# Fitting a nanobody to a molybdopterin synthase sulfur carrier subunit

The surface this nanobody covers runs across the target's strands, from a short helix near the N-terminus to the C-terminal tail. It mixes hydrophobic side chains with arginines and exposed backbone. The target is a molybdopterin synthase sulfur carrier subunit from the Terrabacteria group. All structures and binding effects here are computed, and none has been measured.

Target sequence: MASIRIPNVLRHHTEGARSVTVSASTVGEALEALFKQHPSLRDSLIPKSGDIFEAVNLFLNDTDIGSADRLDTQVSEGDSITILPAMAGG

Starting nanobody: QVQLQESGGGLVQPGGSLRLSCAASGSNFSDYDLGWYRQPPGKQREWVATIWDDGGTYYADSVKGRFAISRDNAKNTVYLQMNDLKPEDTAVYYCNAFGRYDHSWGQGTQVTVSS

Predicted complex (target, then binder):
């Protein structure tokens, strides 16, 4: 099981939960599992282009994955995925 | 809604240090995730660092090991300690705050790293 940490600005989609636990082998699978549990997050996180990295920064543990393997990044038991909103110009 | 004001910018030589401060007014500062972004000349605004309401910190690769974000909830203030500054760190630095129902930006403070 891995955890997905939810930024404060999105916690109204998770009923206030700071994290959501999922079973997944990749970051992409983890996000799909998250969206299955909390469907309204999909509309908030996935831009019209379909590229989530336009809307957020993603970390696996302490590593920014956006410039590396992105959604194919492997996830192990006990890993933590952190969603940080990418805000430009308020 | 929280209002934010940055300070501490200035001119510094390469290798030097600065500490930026961002004072917040409003209630419930401790409930906000706080961050620093920067806009280099002629470039888009880019993320620098974030500190969550529980104290967890995250950094862009370009600043990891050189910059440190911290918060003082008693003073309603978030800080960015910038060490080993380089010319590419030249930018307007903005703080922001993400709450459950709102987010806010500061006005920005200029940091210039030049010999």
């Amino acid at each position: 099981m891995a955890s997905i940490r939810i930024p404060n600005v999105l916690r109204h989609h998770t009923e206030g939960a700071r994290s959501v636990t999922v079973s997944a082998s990749t970051v992409g699978e983890a996000l799909e599992a998250l969206f299955k549990q909390h469907p309204s997050l999909r509309d908030s996180l996935i831009p019209k282009s379909g590229d989530i990295f336009e809307a957020v920064n993603l970390f696996l543990n302490d590593t920014d994955i956006g410039s590396a393997d992105r959604l194919d990044t492997q996830v192990s038991e006990g890993d933590s995925i952190t969603i940080l909103p990418a805000m430009a110009g308020g | 809604q929280v209002q934010l004001q940055e300070s501490g910018g200035g001119l510094v030589q390469p290798g030097g240090s600065l500490r930026l401060s961002c004072a917040a007014s409003g209630s419930n500062f401790s409930d906000y995730d706080l961050g620093w972004y920067r806009q280099p000349p002629g470039k888009q605004r880019e993320w620098v660092a974030t500190i969550w309401d529980d104290g967890g910190t995250y950094y862009a690769d370009s600043v990891k090991g050189r910059f440190a974000i911290s918060r003082d909830n008693a003073k309603n203030t978030v800080y960015l300690q910038m060490n080993d500054l380089k010319p590419e760190d030249t930018a307007v630095y903005y703080c922001n705050a993400f709450g459950r129902y709102d987010h806010s930006w500061g006005q920005g403070t200029q940091v210039t790293v030049s010999s």

Numbering is sequential along each chain, with no antibody scheme applied. Every substitution is in the binder, and target residues are marked as such. Each round starts from the best design so far, called the reference, and is compared with it.

## 1. G56→V and F98→L

In CDR2, G56 has no lasting contact, while F98 in CDR3 rests against target V9, P85 and M87. In the model, do G56→V and F98→L tighten or loosen the complex?

They tighten it, and this becomes the reference. V56 brushes target R5, and L98 grazes target N8. Framework Y37 moves its hydrogen bond from the backbone of target P85 to that of M87, and also packs against that methionine. The smaller leucine may let the tail settle differently, but neither substitution can be credited alone.

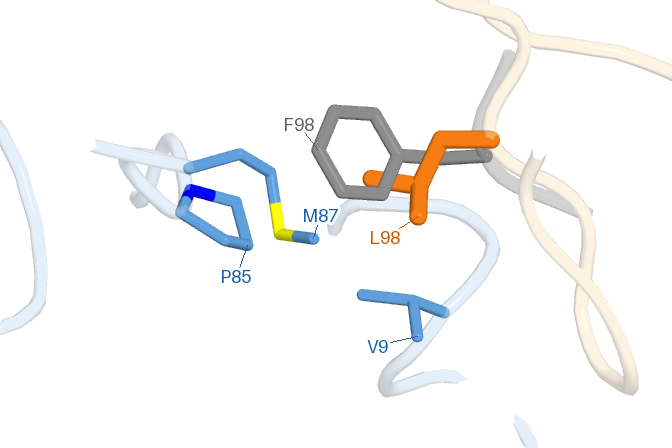
F98→L beside target V9, P85 and M87, with the old side chain gray, the new one orange and target residues blue. Here and below, any dashes link polar atoms that lie close in one sampled model; the description keeps to bonds found in a majority of the models.

## 2. W52→H, Y58→W and G99→L

In CDR2, W52 covers target R5, I6, P7, T82 and L84. Y58 lies against target F59, T82 and L84, hydrogen bonding to R5 and T82. G99 in CDR3 skims target N8 and V9. Do W52→H, Y58→W and G99→L undermine what the reference does well?

Yes, predicted binding is far worse, and the model finds no reliable placement. A smaller, polar ring at 52 or extra bulk at 58 or 99 could each be responsible.

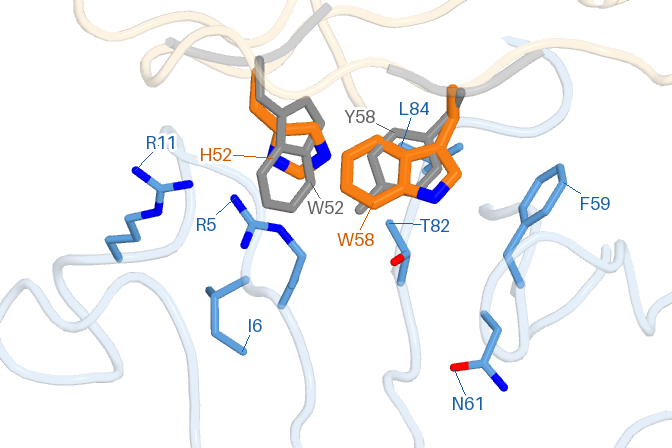
Y58→W and W52→H with target R5, I6, R11, F59, N61, T82 and L84.

## 3. T50→F

T50 in CDR2 only just reaches target L84. Should we worry that T50→F might wreck binding?

There is cause for concern, as binding is predicted to worsen. F50 does pack against target L84, but Y37 loses its hydrogen bond to the target M87 backbone, and Y58 loses its bond to target R5. The ring probably displaces its neighbours at a cost greater than its gain.

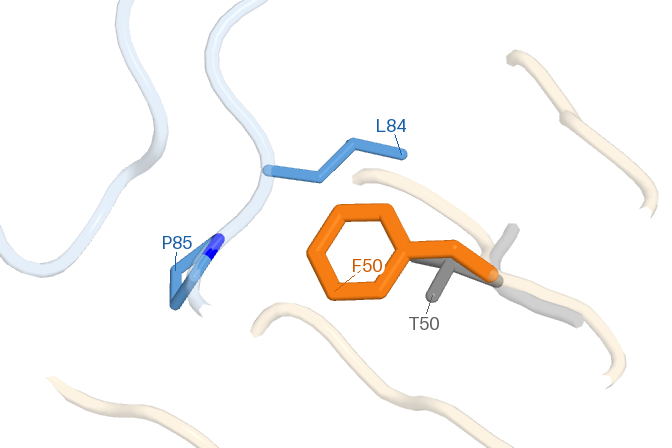
T50→F near target L84 and P85.

## 4. W52→F, Y58→F and R100→M

W52 and Y58 still flank target T82 and L84, while R100 in CDR3 lightly touches target N8, V9 and H12. Do W52→F, Y58→F and R100→M make the modelled complex tighter or looser?

Tighter, and all three are carried forward. F52 keeps target R5, P7, T82 and L84, and F58 keeps its packing without the tyrosine's hydrogen bonds. M100 grazes target M87, whose backbone bond to Y37 disappears. Plain rings may suffice on this hydrophobic patch, and removing a positive charge near an arginine-bearing surface may help, though the effects cannot be separated.

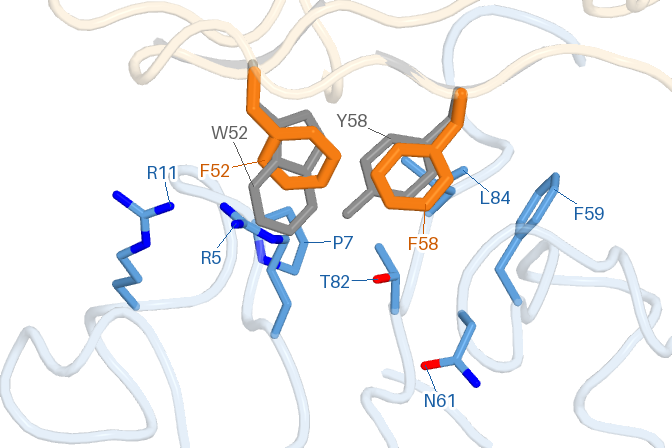
W52→F and Y58→F among target R5, P7, R11, F59, N61, T82 and L84.

## 5. F58→H

F58 sits against target F59, T82 and L84. Does F58→H erode the reference's predicted binding?

No, it keeps pace, and the reference retains F58. H58 gives up target L84 but still packs against F59 and T82, adding hydrogen bonds to T82 and the N61 backbone. These polar contacts plausibly offset the lost hydrophobic one.

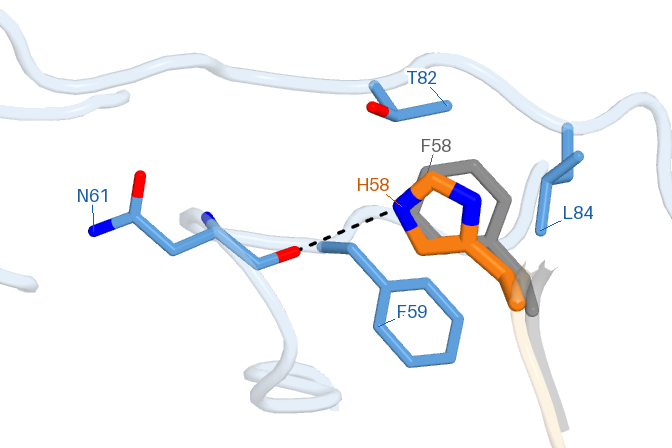
F58→H with target F59, N61, T82 and L84.

## 6. F52→T and F58→K

F52 covers target R5, P7, T82 and L84, and F58 adjoins target F59, T82 and L84. Is there reason to fear F52→T with F58→K?

Yes, predicted binding falls sharply. K58 forms a salt bridge with target D62 and a hydrogen bond to the N61 backbone, but T52 keeps only a faint touch on target L84. Binder D33 loses its bond to the target N8 backbone, and framework W47 leaves target L84. The new polar contacts apparently cannot replace two rings.

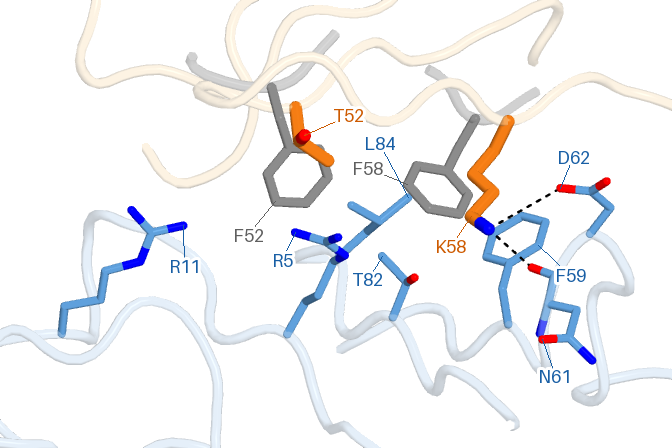
F58→K and F52→T with target R5, R11, F59, N61, D62, T82 and L84.

## 7. V56→Y, F58→Y and M100→R

V56 now leans on target R5, F58 on target F59, T82 and L84, and M100 lightly on target M87. Do V56→Y, F58→Y and M100→R tighten or loosen the computed complex?

They loosen it greatly. Yet Y56 still meets target R5, Y58 recovers its hydrogen bonds, and R100 reaches target H12. The contacts do not explain the drop. Two of these substitutions reverse changes from round 4, so that gain may be undone, with the bulky Y56 perhaps adding a cost.

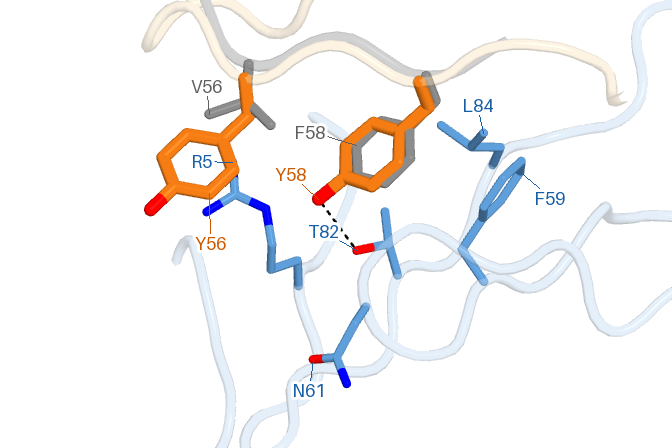
F58→Y and V56→Y near target R5, F59, N61, T82 and L84.

## 8. F52→T and N96→I

F52 spans target R5, P7, T82 and L84, whereas N96 in CDR3 has no regular partner. Do F52→T and N96→I undercut the reference?

Yes, predicted binding is weaker, and the binder shifts position. T52 packs only against target R5, and I96 grazes target M87. As in round 6, D33 loses target N8 and W47 loses target L84. That repetition suggests the ring at 52 helps seat its neighbours.

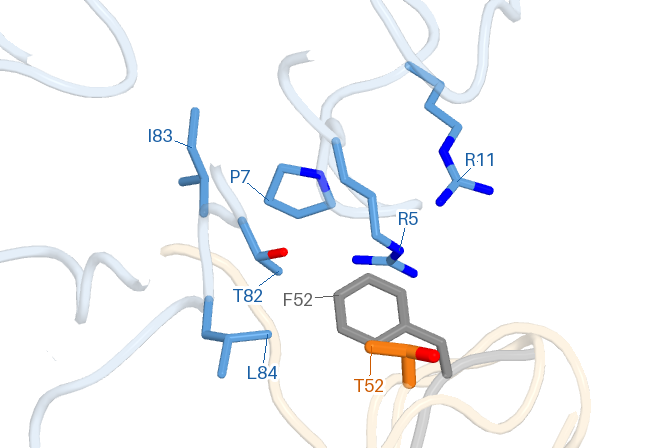
F52→T with target R5, P7, R11, T82, I83 and L84.

## 9. G99→A

G99 makes glancing contact with target V9 and M87. Should G99→A worry us?

No, it seems to leave predicted binding alone, and the reference keeps glycine. A99 brushes the same residues plus target P85. There is apparently room for a methyl group, but little for it to gain.

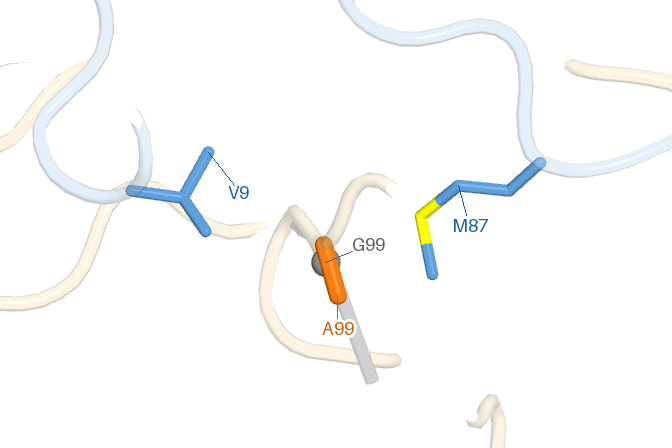
G99→A beside target V9 and M87.

## 10. V56→T and M100→G

V56 rests on target R5, and M100 just reaches target M87. In the model, do V56→T and M100→G strengthen or weaken the complex?

They weaken it. T56 still packs against target R5, while G100 has no lasting contact. So small a change in contacts explains little. A more polar residue at 56 or a more flexible CDR3 might be responsible.

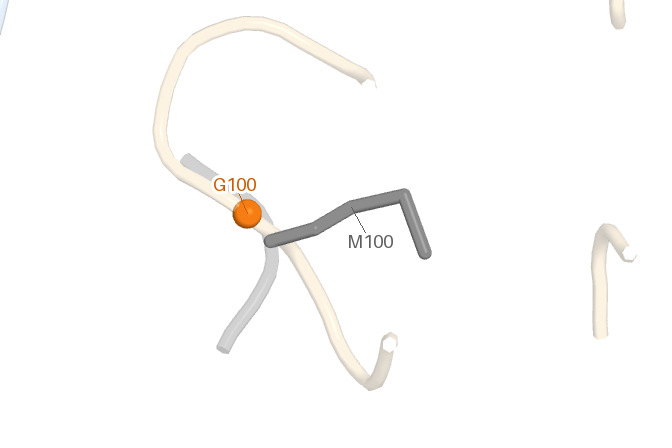
M100→G, with no target residue close enough to be drawn.

## 11. V56→F and L98→T

V56 contacts target R5, and L98 now lies against target P85. Do V56→F and L98→T detract from what the reference achieves?

Yes, computed binding declines. F56 stays on target R5, but T98 trades target P85 for V9. M100 gains target R11 and H12, and Y101 also meets H12. CDR3 seems to lean toward the helix, which may serve it less well, although F56 could share the blame.

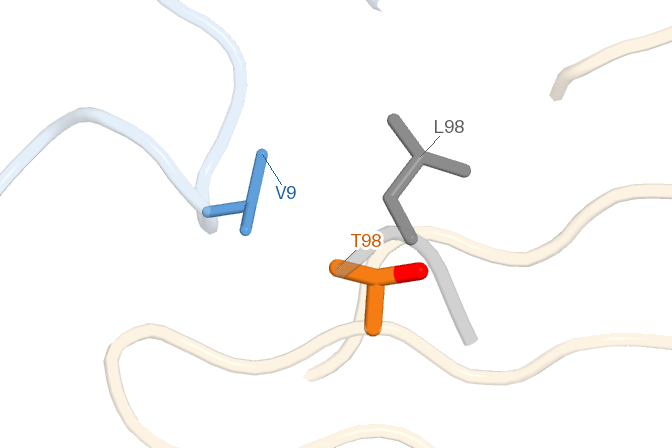
L98→T near target V9, with the old binder laid onto the new pose.

## 12. F52→L and L98→Y

F52 covers target R5, P7, T82 and L84, while L98 meets target P85. Might F52→L and L98→Y harm binding?

Yes, it is predicted to worsen. L52 only skims target R5 and L84, Y98 packs against target M87, and M100 again reaches target R11 and H12. Hydrophobicity alone may be insufficient at 52, where leucine lacks a ring's broad face, but the change at 98 prevents a firm conclusion.

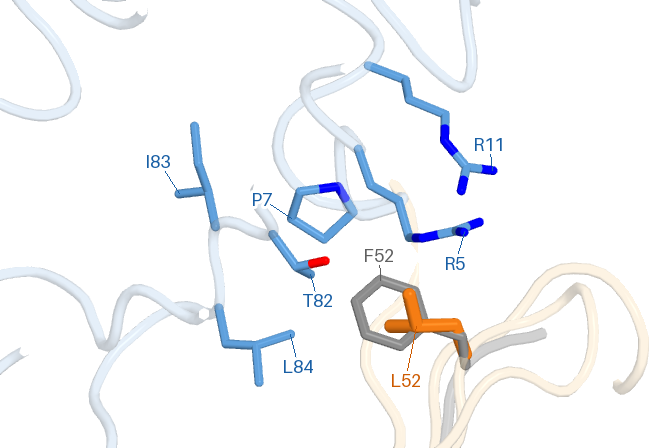
F52→L with target R5, P7, R11, T82, I83 and L84.

## 13. T57→P

T57 sits between V56 and F58 in CDR2 and has no sustained contact with the target. Does T57→P tighten or loosen the modelled complex?

It tightens it, giving a new reference. P57 makes no sustained contact either, so direct interactions offer no explanation. Proline restricts the backbone and may hold its two neighbours in a shape that suits the target.

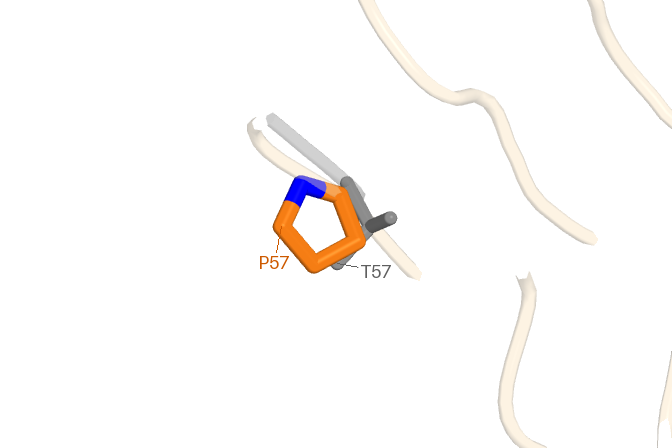
T57→P, with no target residue near enough to appear.

## 14. V56→D and L98→W

In this reference, V56 lies on target R5, and L98 on target L84 and P85. Do V56→D and L98→W undermine the fit?

Yes, predicted binding is much weaker. D56 forms a salt bridge with target R5, W98 contacts target V9, P85 and M87, and M100 engages target N8, R11 and H12. However, framework R45 loses target M87, and Y101 loses target A86 and its bond to the P85 backbone. The large tryptophan may pry the binder off the tail, though the aspartate's part is unresolved.

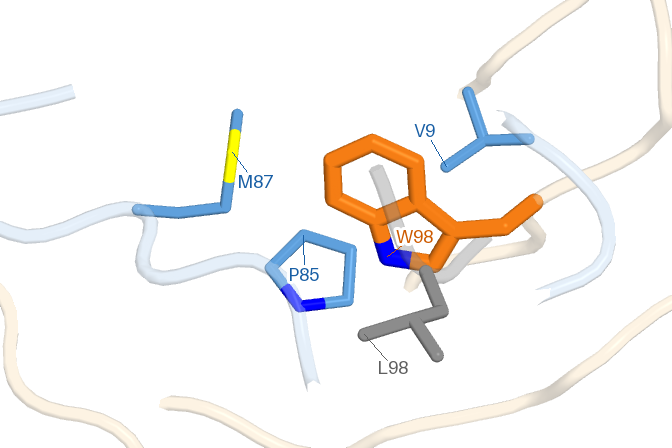
L98→W with target V9, P85 and M87, the old binder laid onto the new pose.

## 15. V56→F and Y101→L

V56 meets target R5. Y101 in CDR3 hydrogen bonds to the target P85 backbone and packs against A86 and M87. Should we be uneasy about V56→F with Y101→L?

Yes, a large loss of binding is predicted. F56 keeps target R5, but L101 merely grazes target P85 and M87, and L98 loses target L84. Leucine has no hydroxyl to bond with the backbone, a likely cost, although F56 may also contribute.

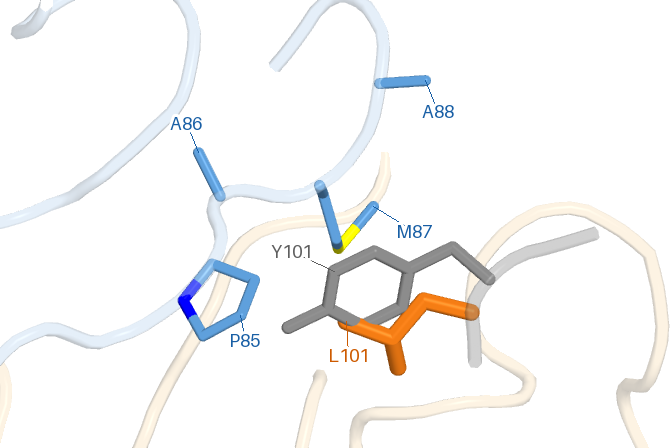
Y101→L beside target P85, A86, M87 and A88.

## 16. L98→I

L98 nestles against target L84 and P85. In the model, does L98→I make the complex tighter or looser?

Looser. I98 leaves both residues and packs against target V9. Isoleucine matches leucine in size but branches closer to the backbone, so this single substitution suggests that shape matters here.

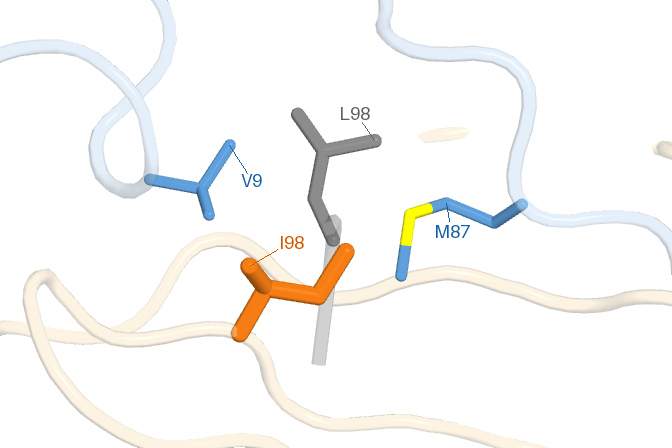
L98→I near target V9 and M87, with the old binder laid onto the new pose.

## 17. F58→R and Y101→E

F58 covers target F59, T82 and L84, while Y101 holds target P85, A86 and M87. Do F58→R and Y101→E compromise the reference?

Yes, and severely so in the prediction. R58 bridges to target D62 and hydrogen bonds to T82 and the N61 backbone, but it leaves L84 and sits near the like charge of target R5. E101 has no stable contact, and framework W105 loses target M87. Charge repulsion and a lost hold on the tail probably outweigh the new bonds.

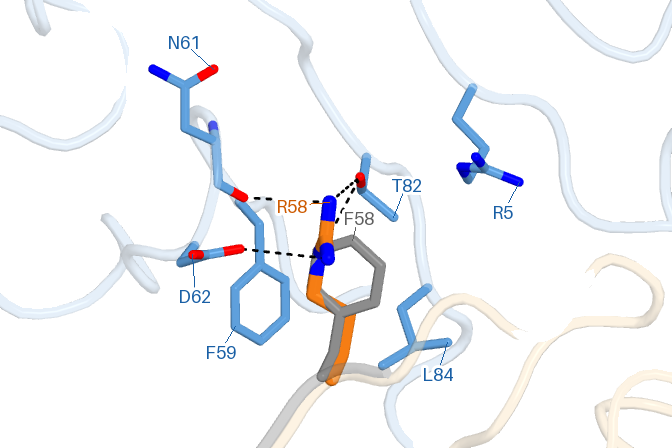
F58→R with target R5, F59, N61, D62, T82 and L84.

## 18. D33→G and F58→T

D33 in CDR1 hydrogen bonds to the target N8 backbone, and F58 packs against target F59, T82 and L84. Could D33→G and F58→T spoil binding?

Yes, it is predicted to be far worse, and no dependable arrangement emerges. Glycine cannot make the side-chain bond, and threonine offers little packing surface. Either loss might unseat the binder.

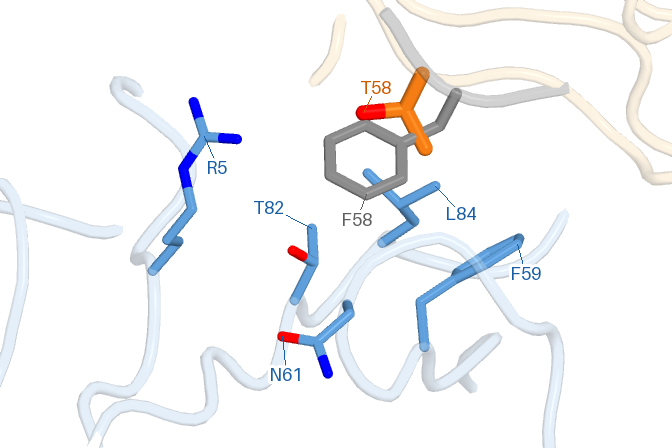
F58→T with target R5, F59, N61, T82 and L84.

## 19. D53→Q and F58→N

D53 in CDR2 forms salt bridges with target R11 and R18, and F58 lies on target F59, T82 and L84. Do D53→Q and F58→N tighten or loosen the computed complex?

They loosen it drastically, leaving the binder's position uncertain. Glutamine lacks the charge that pairs with the arginines, and asparagine lacks a ring. Both are plausible causes, and this round cannot separate them.

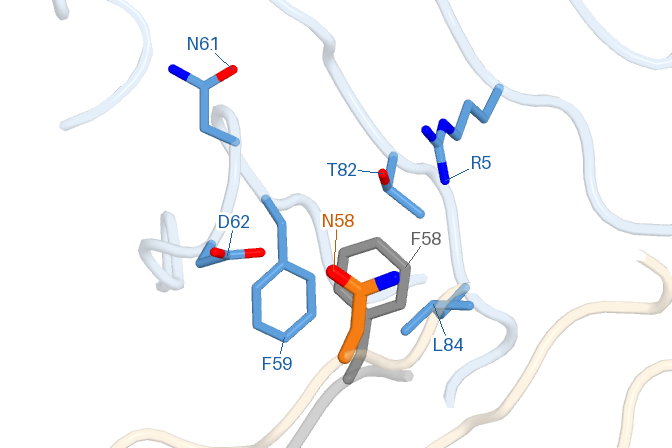
F58→N with target R5, F59, N61, D62, T82 and L84.

## What this target wants from a binder

The best design comes from round 13 and carries W52→F, G56→V, T57→P, Y58→F, F98→L and R100→M. It is predicted to bind far better than the start, with moderate confidence in the modelled interface.

Final nanobody: QVQLQESGGGLVQPGGSLRLSCAASGSNFSDYDLGWYRQPPGKQREWVATIFDDGVPFYADSVKGRFAISRDNAKNTVYLQMNDLKPEDTAVYYCNALGMYDHSWGQGTQVTVSS

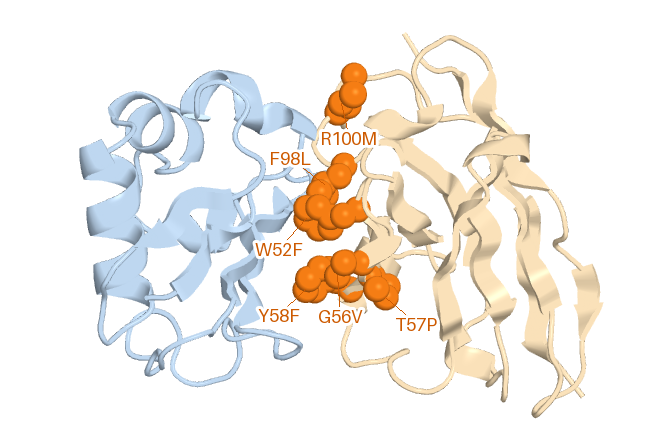
The whole final complex, with the target pale blue, the binder pale orange and side chains that differ from the start as orange spheres.

The predictions favor aromatic rings at binder positions 52 and 58, covering the patch around target F59, T82 and L84 alongside W47. Phenylalanine suits both, and histidine does about as well at 58. They also favor threonine over a bulky ring at 50, and proline at 57. Valine at 56 and methionine at 100 belong to the best design, though neither is tested alone.

At the target's tail, the models prefer leucine at 98 against L84 and P85, and tyrosine at 101 bonding to the backbone. Glycine or alanine fits at 99, while framework Y37, R45 and W105 gather around target M87. The polar anchors to keep appear to be D33, bonded to the target N8 backbone, and D53 and D54, paired with the target's arginines.

The predictions discourage small or non-aromatic residues at 52 and 58, branching near the backbone at 98, and new salt bridges gained at the expense of existing packing. Much of this evidence comes from combined substitutions, so it is firmest at positions changed on their own.